Engineer: This site on a Fis family transcriptional regulator from Burkholderiaceae is mostly helix surface, where leucines and alanines lie among charged and polar side chains. How does a minibinder cover the greasy part while accommodating the charges around it?

The target sequence is: MARPLKIRSGRPAMPKAMLLPLSTEHVRRLQLQHHLALAALSSSRGDVEQLACLTGVVHLSYFLRDPNVPDAPDDGLALLQHAEMALDACLARAAQGEAWTLQDDEHAAIARLLIEHDAQLARVRMHRYLDAWERVQRVTAAGARSPLPAAVQGAGQGTIST

The starting binder is: MKKKWSPKKDGREFIIASDNNSFAVYRKDDEIFILIQNDDGSETQSAPLKDIDEAISLLNRFGIELSPLEDE

Predicted complex (target, then binder):
Amino acid sequence: MARPLKIRSGRPAMPKAMLLPLSTEHVRRLQLQHHLALAALSSSRGDVEQLACLTGVVHLSYFLRDPNVPDAPDDGLALLQHAEMALDACLARAAQGEAWTLQDDEHAAIARLLIEHDAQLARVRMHRYLDAWERVQRVTAAGARSPLPAAVQGAGQGTIST
Amino acid sequence: MKKKWSPKKDGREFIIASDNNSFAVYRKDDEIFILIQNDDGSETQSAPLKDIDEAISLLNRFGIELSPLEDE
Repeated sequence: MARPLKIRSGRPAMPKAMLLPLSTEHVRRLQLQHHLALAALSSSRGDVEQLACLTGVVHLSYFLRDPNVPDAPDDGLALLQHAEMALDACLARAAQGEAWTLQDDEHAAIARLLIEHDAQLARVRMHRYLDAWERVQRVTAAGARSPLPAAVQGAGQGTIST
Repeated sequence: MKKKWSPKKDGREFIIASDNNSFAVYRKDDEIFILIQNDDGSETQSAPLKDIDEAISLLNRFGIELSPLEDE
């Protein structure tokens, strides 16, 4: 019954490279940039750029989740929500003139995020990566603060601490 | 990515580089930075790091092999 032949010379213009994973070196560059941002915010040597970088990682990681993945543990979304709350708390303190520094529990939340995102980057295909980044940019352009669903934190789109 | 890093350029003292020259560690004004060379030849630099040991540790976590740059 199945037809194994699916020759379609007129496929939409998606270059073959878009179907491959990110190159190992490209993944290493991204992973290193993210971990450098965490290191800067853990030692008060960063600024808003590192916070924006890691916020982008939260949102990118969210869009890289397969919406139909049954293997995601229940805490997969909670991991992203905790990381976003940590970054929001850091931003709120910095906006009041405090140093750009993550507290120990906030650092731990971001470290867990980066472990998961490192794995996402290592397996993602180029077209999915680019599509997810376009979605991140659209959220920003629309003026939305976060694409994540609200946690049980009482403030909806949680721009306030915790 | 085959462009070799110069040991001293533009006030930056390059100390260590990856074998493929995609990554480097440099000192400027007594601060340590990691520099990343992107595929289009542009460069991305880190915030200042605590010291050279932190830079090496981070690069090693990602399997980036490093060699000292020759001085002069």

Analyst: All structures and binding outcomes here are computed, not measured. Initially, binder F23, I34, I36, S46, L59 and F62 lie against the patch around target L32 and L36. Binder N20 and S22 hydrogen bond to target E25, and binder D39 forms a salt bridge with target R29.

Engineer: One mutant combines F23H and F62P. Strand residue F23 rests on target R29 and L32. Helix residue F62 contacts target Q31, L32 and H35, and its backbone hydrogen bonds to R28. What's the binding outcome?

Analyst: A large predicted reduction, with no reliable placement on the target. Histidine is more polar than phenylalanine and proline can disrupt a helix, so either could be responsible. The starting design remains the current lead.

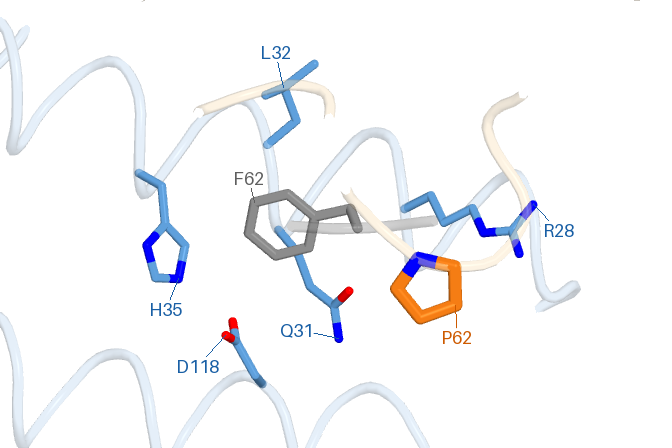
F62P, laid onto the earlier design's pose near target R28, Q31, L32 and H35, with the old side chain gray, the new one orange and target residues blue. Throughout, dashed lines are the polar contacts of just the one model drawn; only those that persist from model to model count as bonds in the text.

Engineer: Take S46K with L49G, both in loops. S46 sits against target L36, while L49 grazes L36 and R45. Is this better, worse or the same?

Analyst: Much worse, in the prediction, and the binding arrangement becomes uncertain. Lysine may fit poorly beside a leucine, or glycine may loosen the loop; the pair doesn't separate these possibilities.

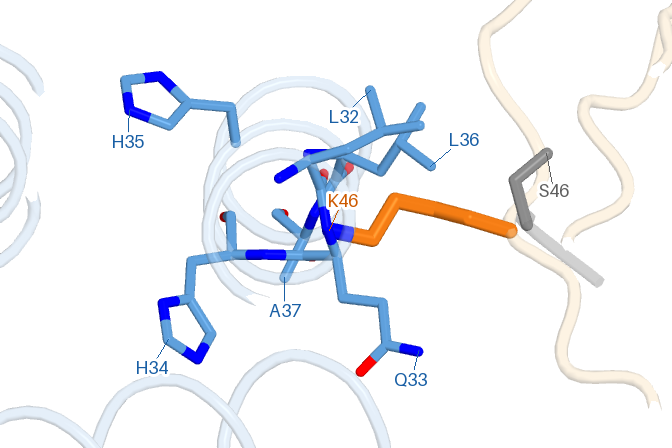
S46K, overlaid on the earlier design's pose near target L32, Q33 and L36.

Engineer: Imagine only L58F. This helix leucine just brushes target L32, H35, L36 and A39. How would affinity compare?

Analyst: Predicted affinity is much higher. F58 packs against all of those residues, although binder S46 and L59 lose their packing on L36 and L32, respectively. The broader ring probably fills a largely nonpolar space that leucine only edges into. This mutant becomes the current lead.

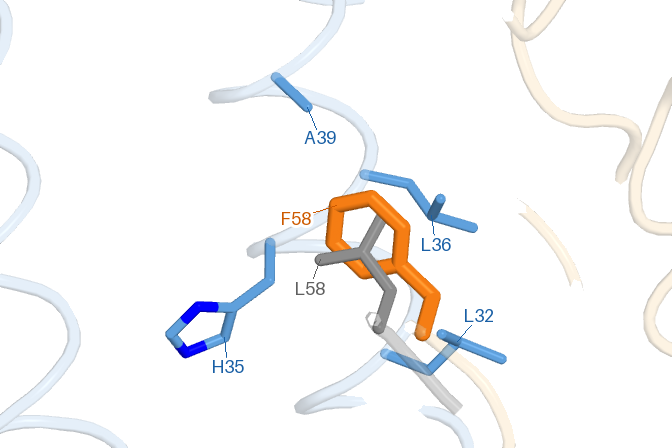
L58F beside target L32, H35, L36 and A39.

Engineer: Loop residue G63 lightly touches target R28. Will the target be bound less tightly after G63Q?

Analyst: No, about equally tightly, as modelled. Glutamine also only skims R28, so its amide apparently finds no useful partner. The current lead keeps glycine.

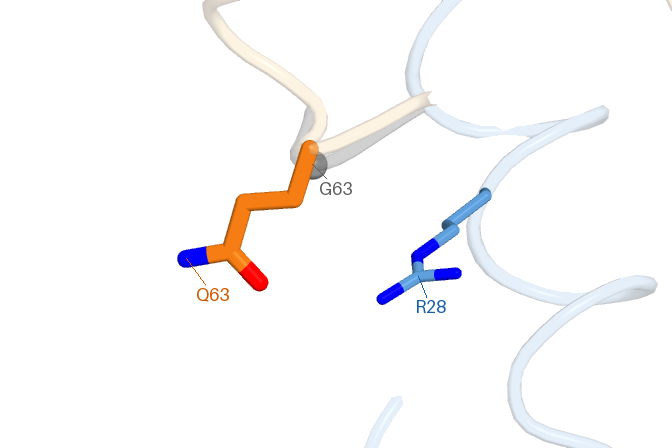
G63Q near target R28.

Engineer: D39, in a loop, has that salt bridge with target R29. Should I expect D39Q to boost binding?

Analyst: No, expect essentially no change. Q39 loses the bridge and makes only glancing contact with target S23 and R29. The ion pair may be worth little because water competes for both charges. D39 stays.

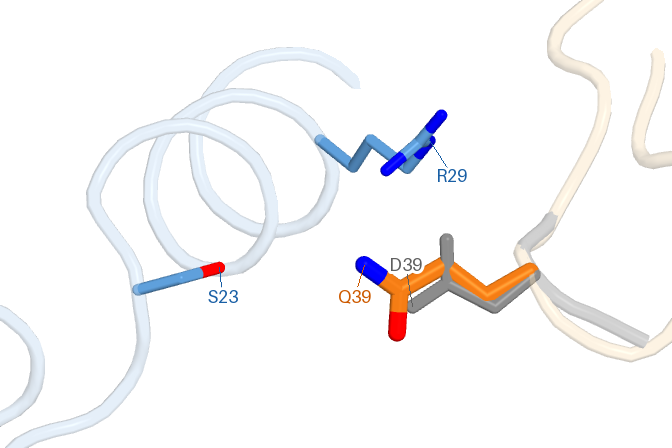
D39Q near target S23 and R29.

Engineer: Now F23D with L49Y. F23 covers target R29 and L32, and L49 is at the fringe of L36 and R45. Does this mutant outperform the current lead?

Analyst: No, it is predicted to underperform badly, and no dependable complex emerges. Putting a carboxylate where a ring covered L32 is plausibly costly, but the bulkier tyrosine could also contribute.

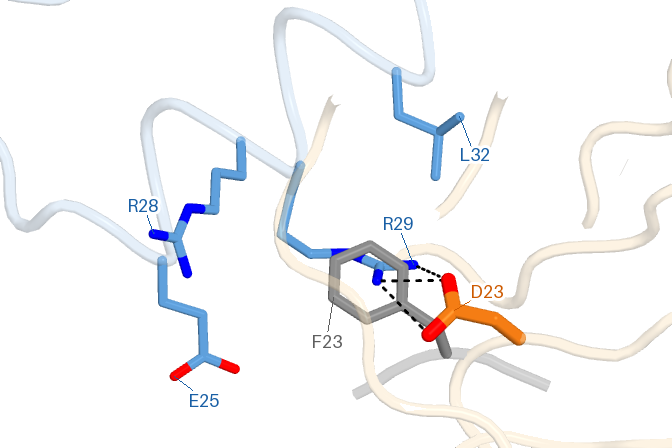
F23D with target E25, R28, R29 and L32.

Engineer: In the current lead, S46 only grazes target L36. What's the outcome of S46V alone?

Analyst: A large reduction in predicted binding, without a trustworthy pose. So greasiness near L36 is not enough. This loop position may need serine's small size or its hydroxyl, which would also fit the lysine mutant's result.

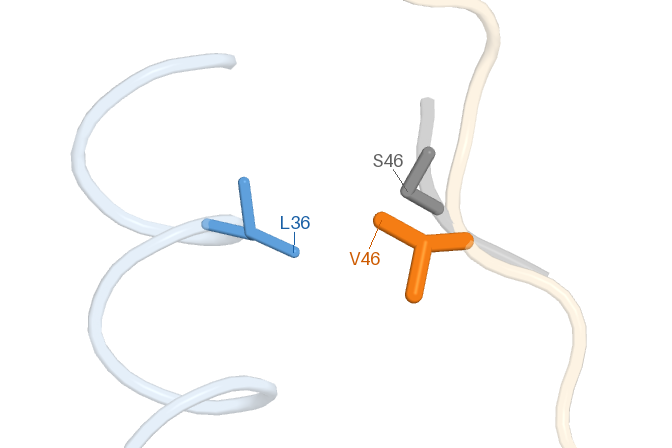
S46V beside target L36.

Engineer: Its loop neighbor A47 has slight contact with target A40, R45 and Q50. Is A47W better, worse or the same?

Analyst: Far worse, by prediction. Yet W47 packs against target L36, A37, A40 and Q50, and binder N38 gains a hydrogen bond to R29, while binder T44 loses its packing on Q33. Perhaps the indole shifts the binder out of its preferred seating; the added contacts don't explain the decline.

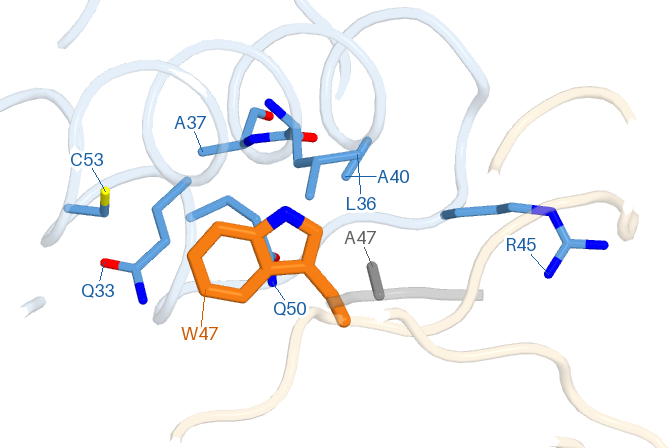
A47W among target L36, A37, A40 and Q50.

Engineer: Imagine Q37R together with L69V. Strand residue Q37 brushes target R29, and loop residue L69 has no lasting target contact. How would affinity compare?

Analyst: Computed affinity is higher. R37 still only brushes R29 and V69 remains off the interface, but binder R61 now packs on target H35. The effect may be indirect, and neither replacement can be credited alone. Both join F58 in the current lead.

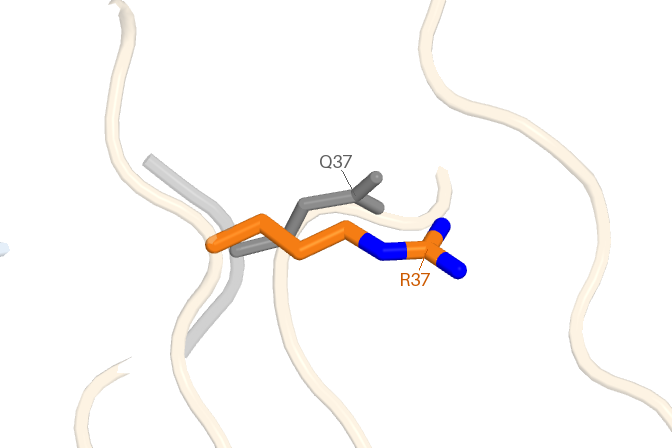
Q37R, with no target residue close enough to be drawn.

Engineer: Loop residue I64 skims target R28 and L32. Is the target bound less tightly after I64N?

Analyst: No, predicted binding is about equal. N64 has no consistent target contact. Binder F23 also loses its packing on target E25, and F62 its backbone hydrogen bond to R28, suggesting those interactions are dispensable. I64 is retained.

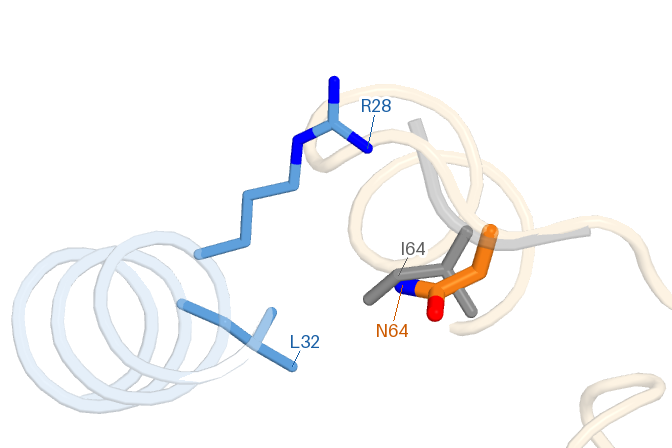
I64N near target R28 and L32.

Engineer: I16 lies in the first strand, without steady contact with the target. Should I expect a boost from I16L?

Analyst: No, expect no change. Leucine doesn't engage the target either, and the fold probably accepts this similar side chain. The current lead stands.

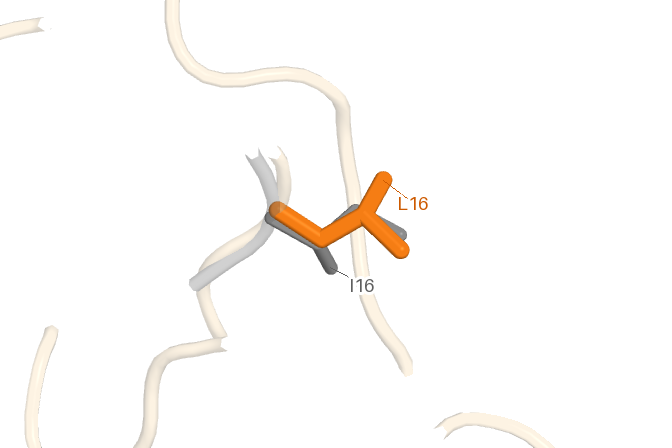
I16L, with no target residue within drawing range.

Engineer: Consider G63D with S67A. G63 is at the edge of target R28, and strand residue S67 makes no persistent contact. Does the pair outperform the current lead?

Analyst: No, predicted performance is on par, and neither is kept. A67 stays off the interface, and D63 merely grazes R28. As with glutamine there, being near an arginine apparently doesn't ensure a useful interaction.

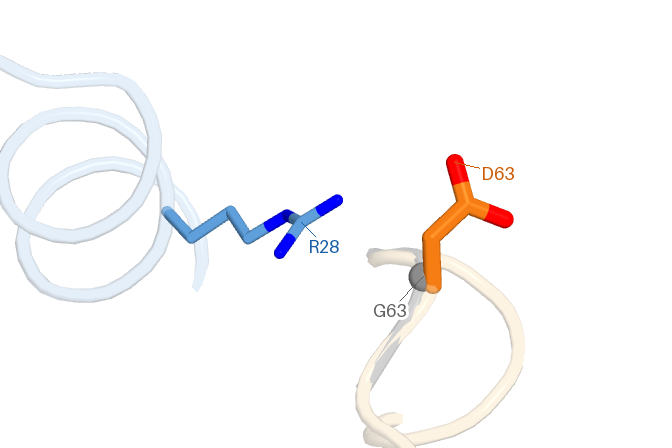
G63D near target R28.

Engineer: Binder D30 is a loop residue with no regular target contact. What's the outcome of D30G?

Analyst: No meaningful predicted shift. Glycine makes no steady contact either, so the loop seems to tolerate losing the charge. D30 remains.

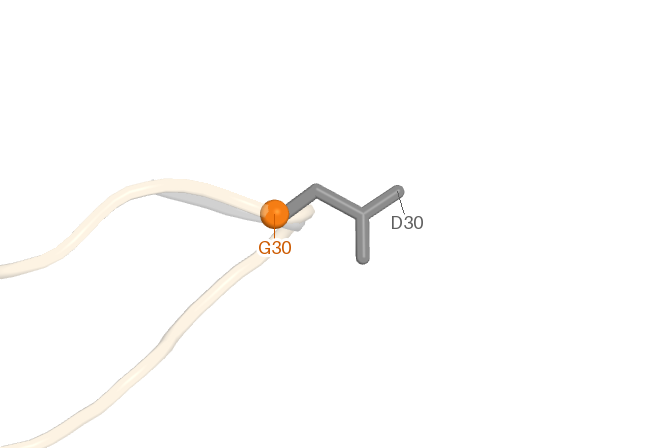
D30G, with no target residue near enough to show.

Engineer: Try R37W with K50L. R37 lightly touches target R29, and loop residue K50 lightly touches target R45. Better, worse or the same?

Analyst: Worse, as modelled, so both are left out. The new side chains remain marginal contacts. Binder K2 no longer sits near the like-charged target R29, which should help, but binder R61 loses its packing on H35. That packing appeared with the earlier gain, so it may matter, though I can't assign the loss to either replacement.

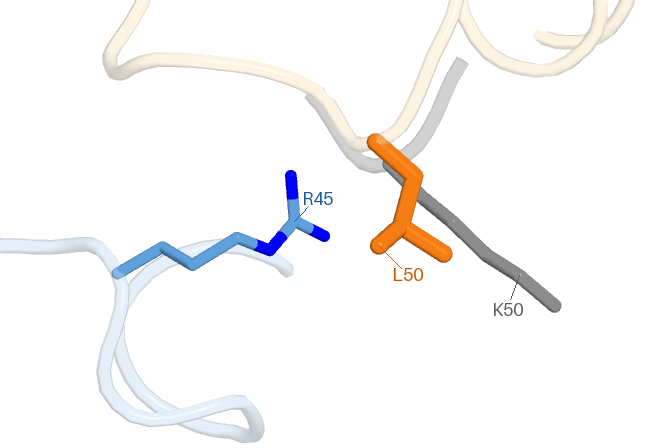
K50L near target R45.

Engineer: Imagine just S22N, where the loop serine hydrogen bonds to target E25. How would affinity compare?

Analyst: Predicted affinity is roughly unchanged. Asparagine preserves the hydrogen bond, so either donor seems adequate. Binder K2 again leaves target R29, without evident benefit. The current lead keeps S22.

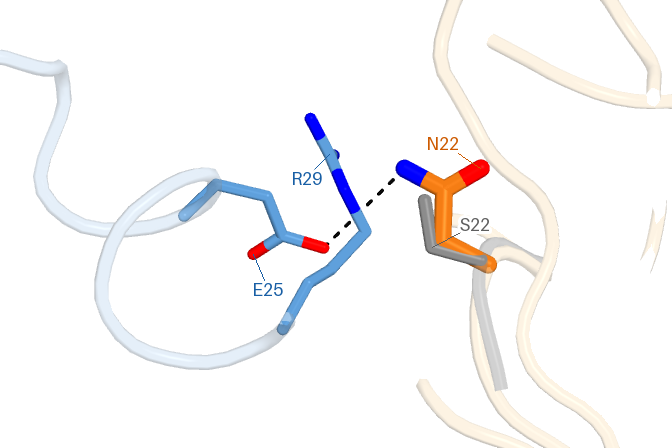
S22N with target E25 and R29.

Engineer: Take F23R with P48A. F23 now lies against target E25, R29 and L32, while loop residue P48 grazes target R45. Will the target be bound less tightly?

Analyst: Yes, far less tightly in the prediction. R23 forms a salt bridge with E25 and still packs on R29, A48 makes a backbone hydrogen bond to R45, and binder K2 moves clear of R29. But position 23 no longer packs on L32. Every mutant lacking F23 fares much worse, suggesting that nonpolar cover matters, although each carries another replacement. Here, losing proline could also loosen the loop.

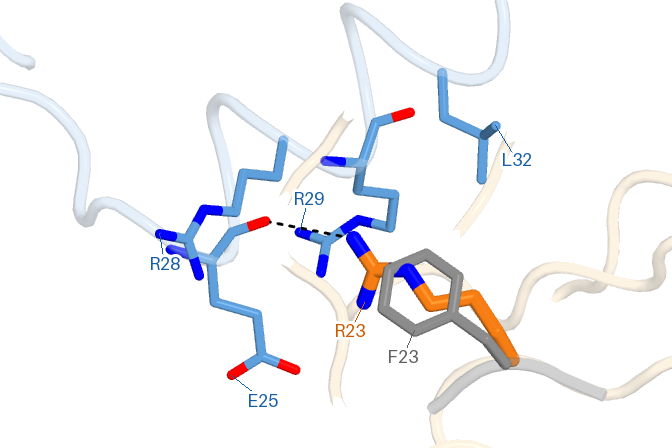
F23R with target E25, R28, R29 and L32.

Engineer: Which design is best overall, and what does this target want?

Analyst: The best carries Q37R, L58F and L69V, and is predicted to bind far better than the start, with a confidently modelled interface.

Its sequence is: MKKKWSPKKDGREFIIASDNNSFAVYRKDDEIFILIRNDDGSETQSAPLKDIDEAISFLNRFGIELSPVEDE

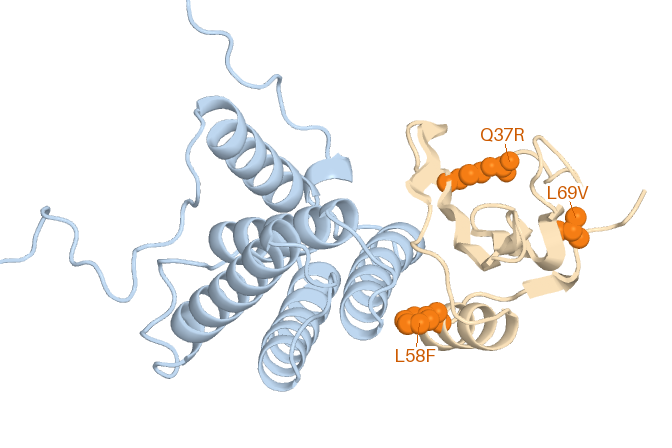
The whole final complex, with the target pale blue, the binder pale orange and side chains that differ from the start as orange spheres.

Analyst: The predictions favor nonpolar cover over target L32, H35, L36 and A39. Phenylalanine at binder position 58 has the clearest support. F23 and F62 appear worth keeping, with I34 and I36 completing the hydrophobic face, T44 against target Q33 and R61 against H35. At the rim, binder positions 20 and 22 supply hydrogen bonds to target E25, with serine or asparagine serving at 22, while the salt bridge from D39 seems optional.

They also favor keeping serine at binder position 46 and alanine at 47. Avoid valine and tryptophan at those respective positions, and be wary of proline at 62 or of trading the ring at 23 for a polar or charged side chain, even one that gains a salt bridge.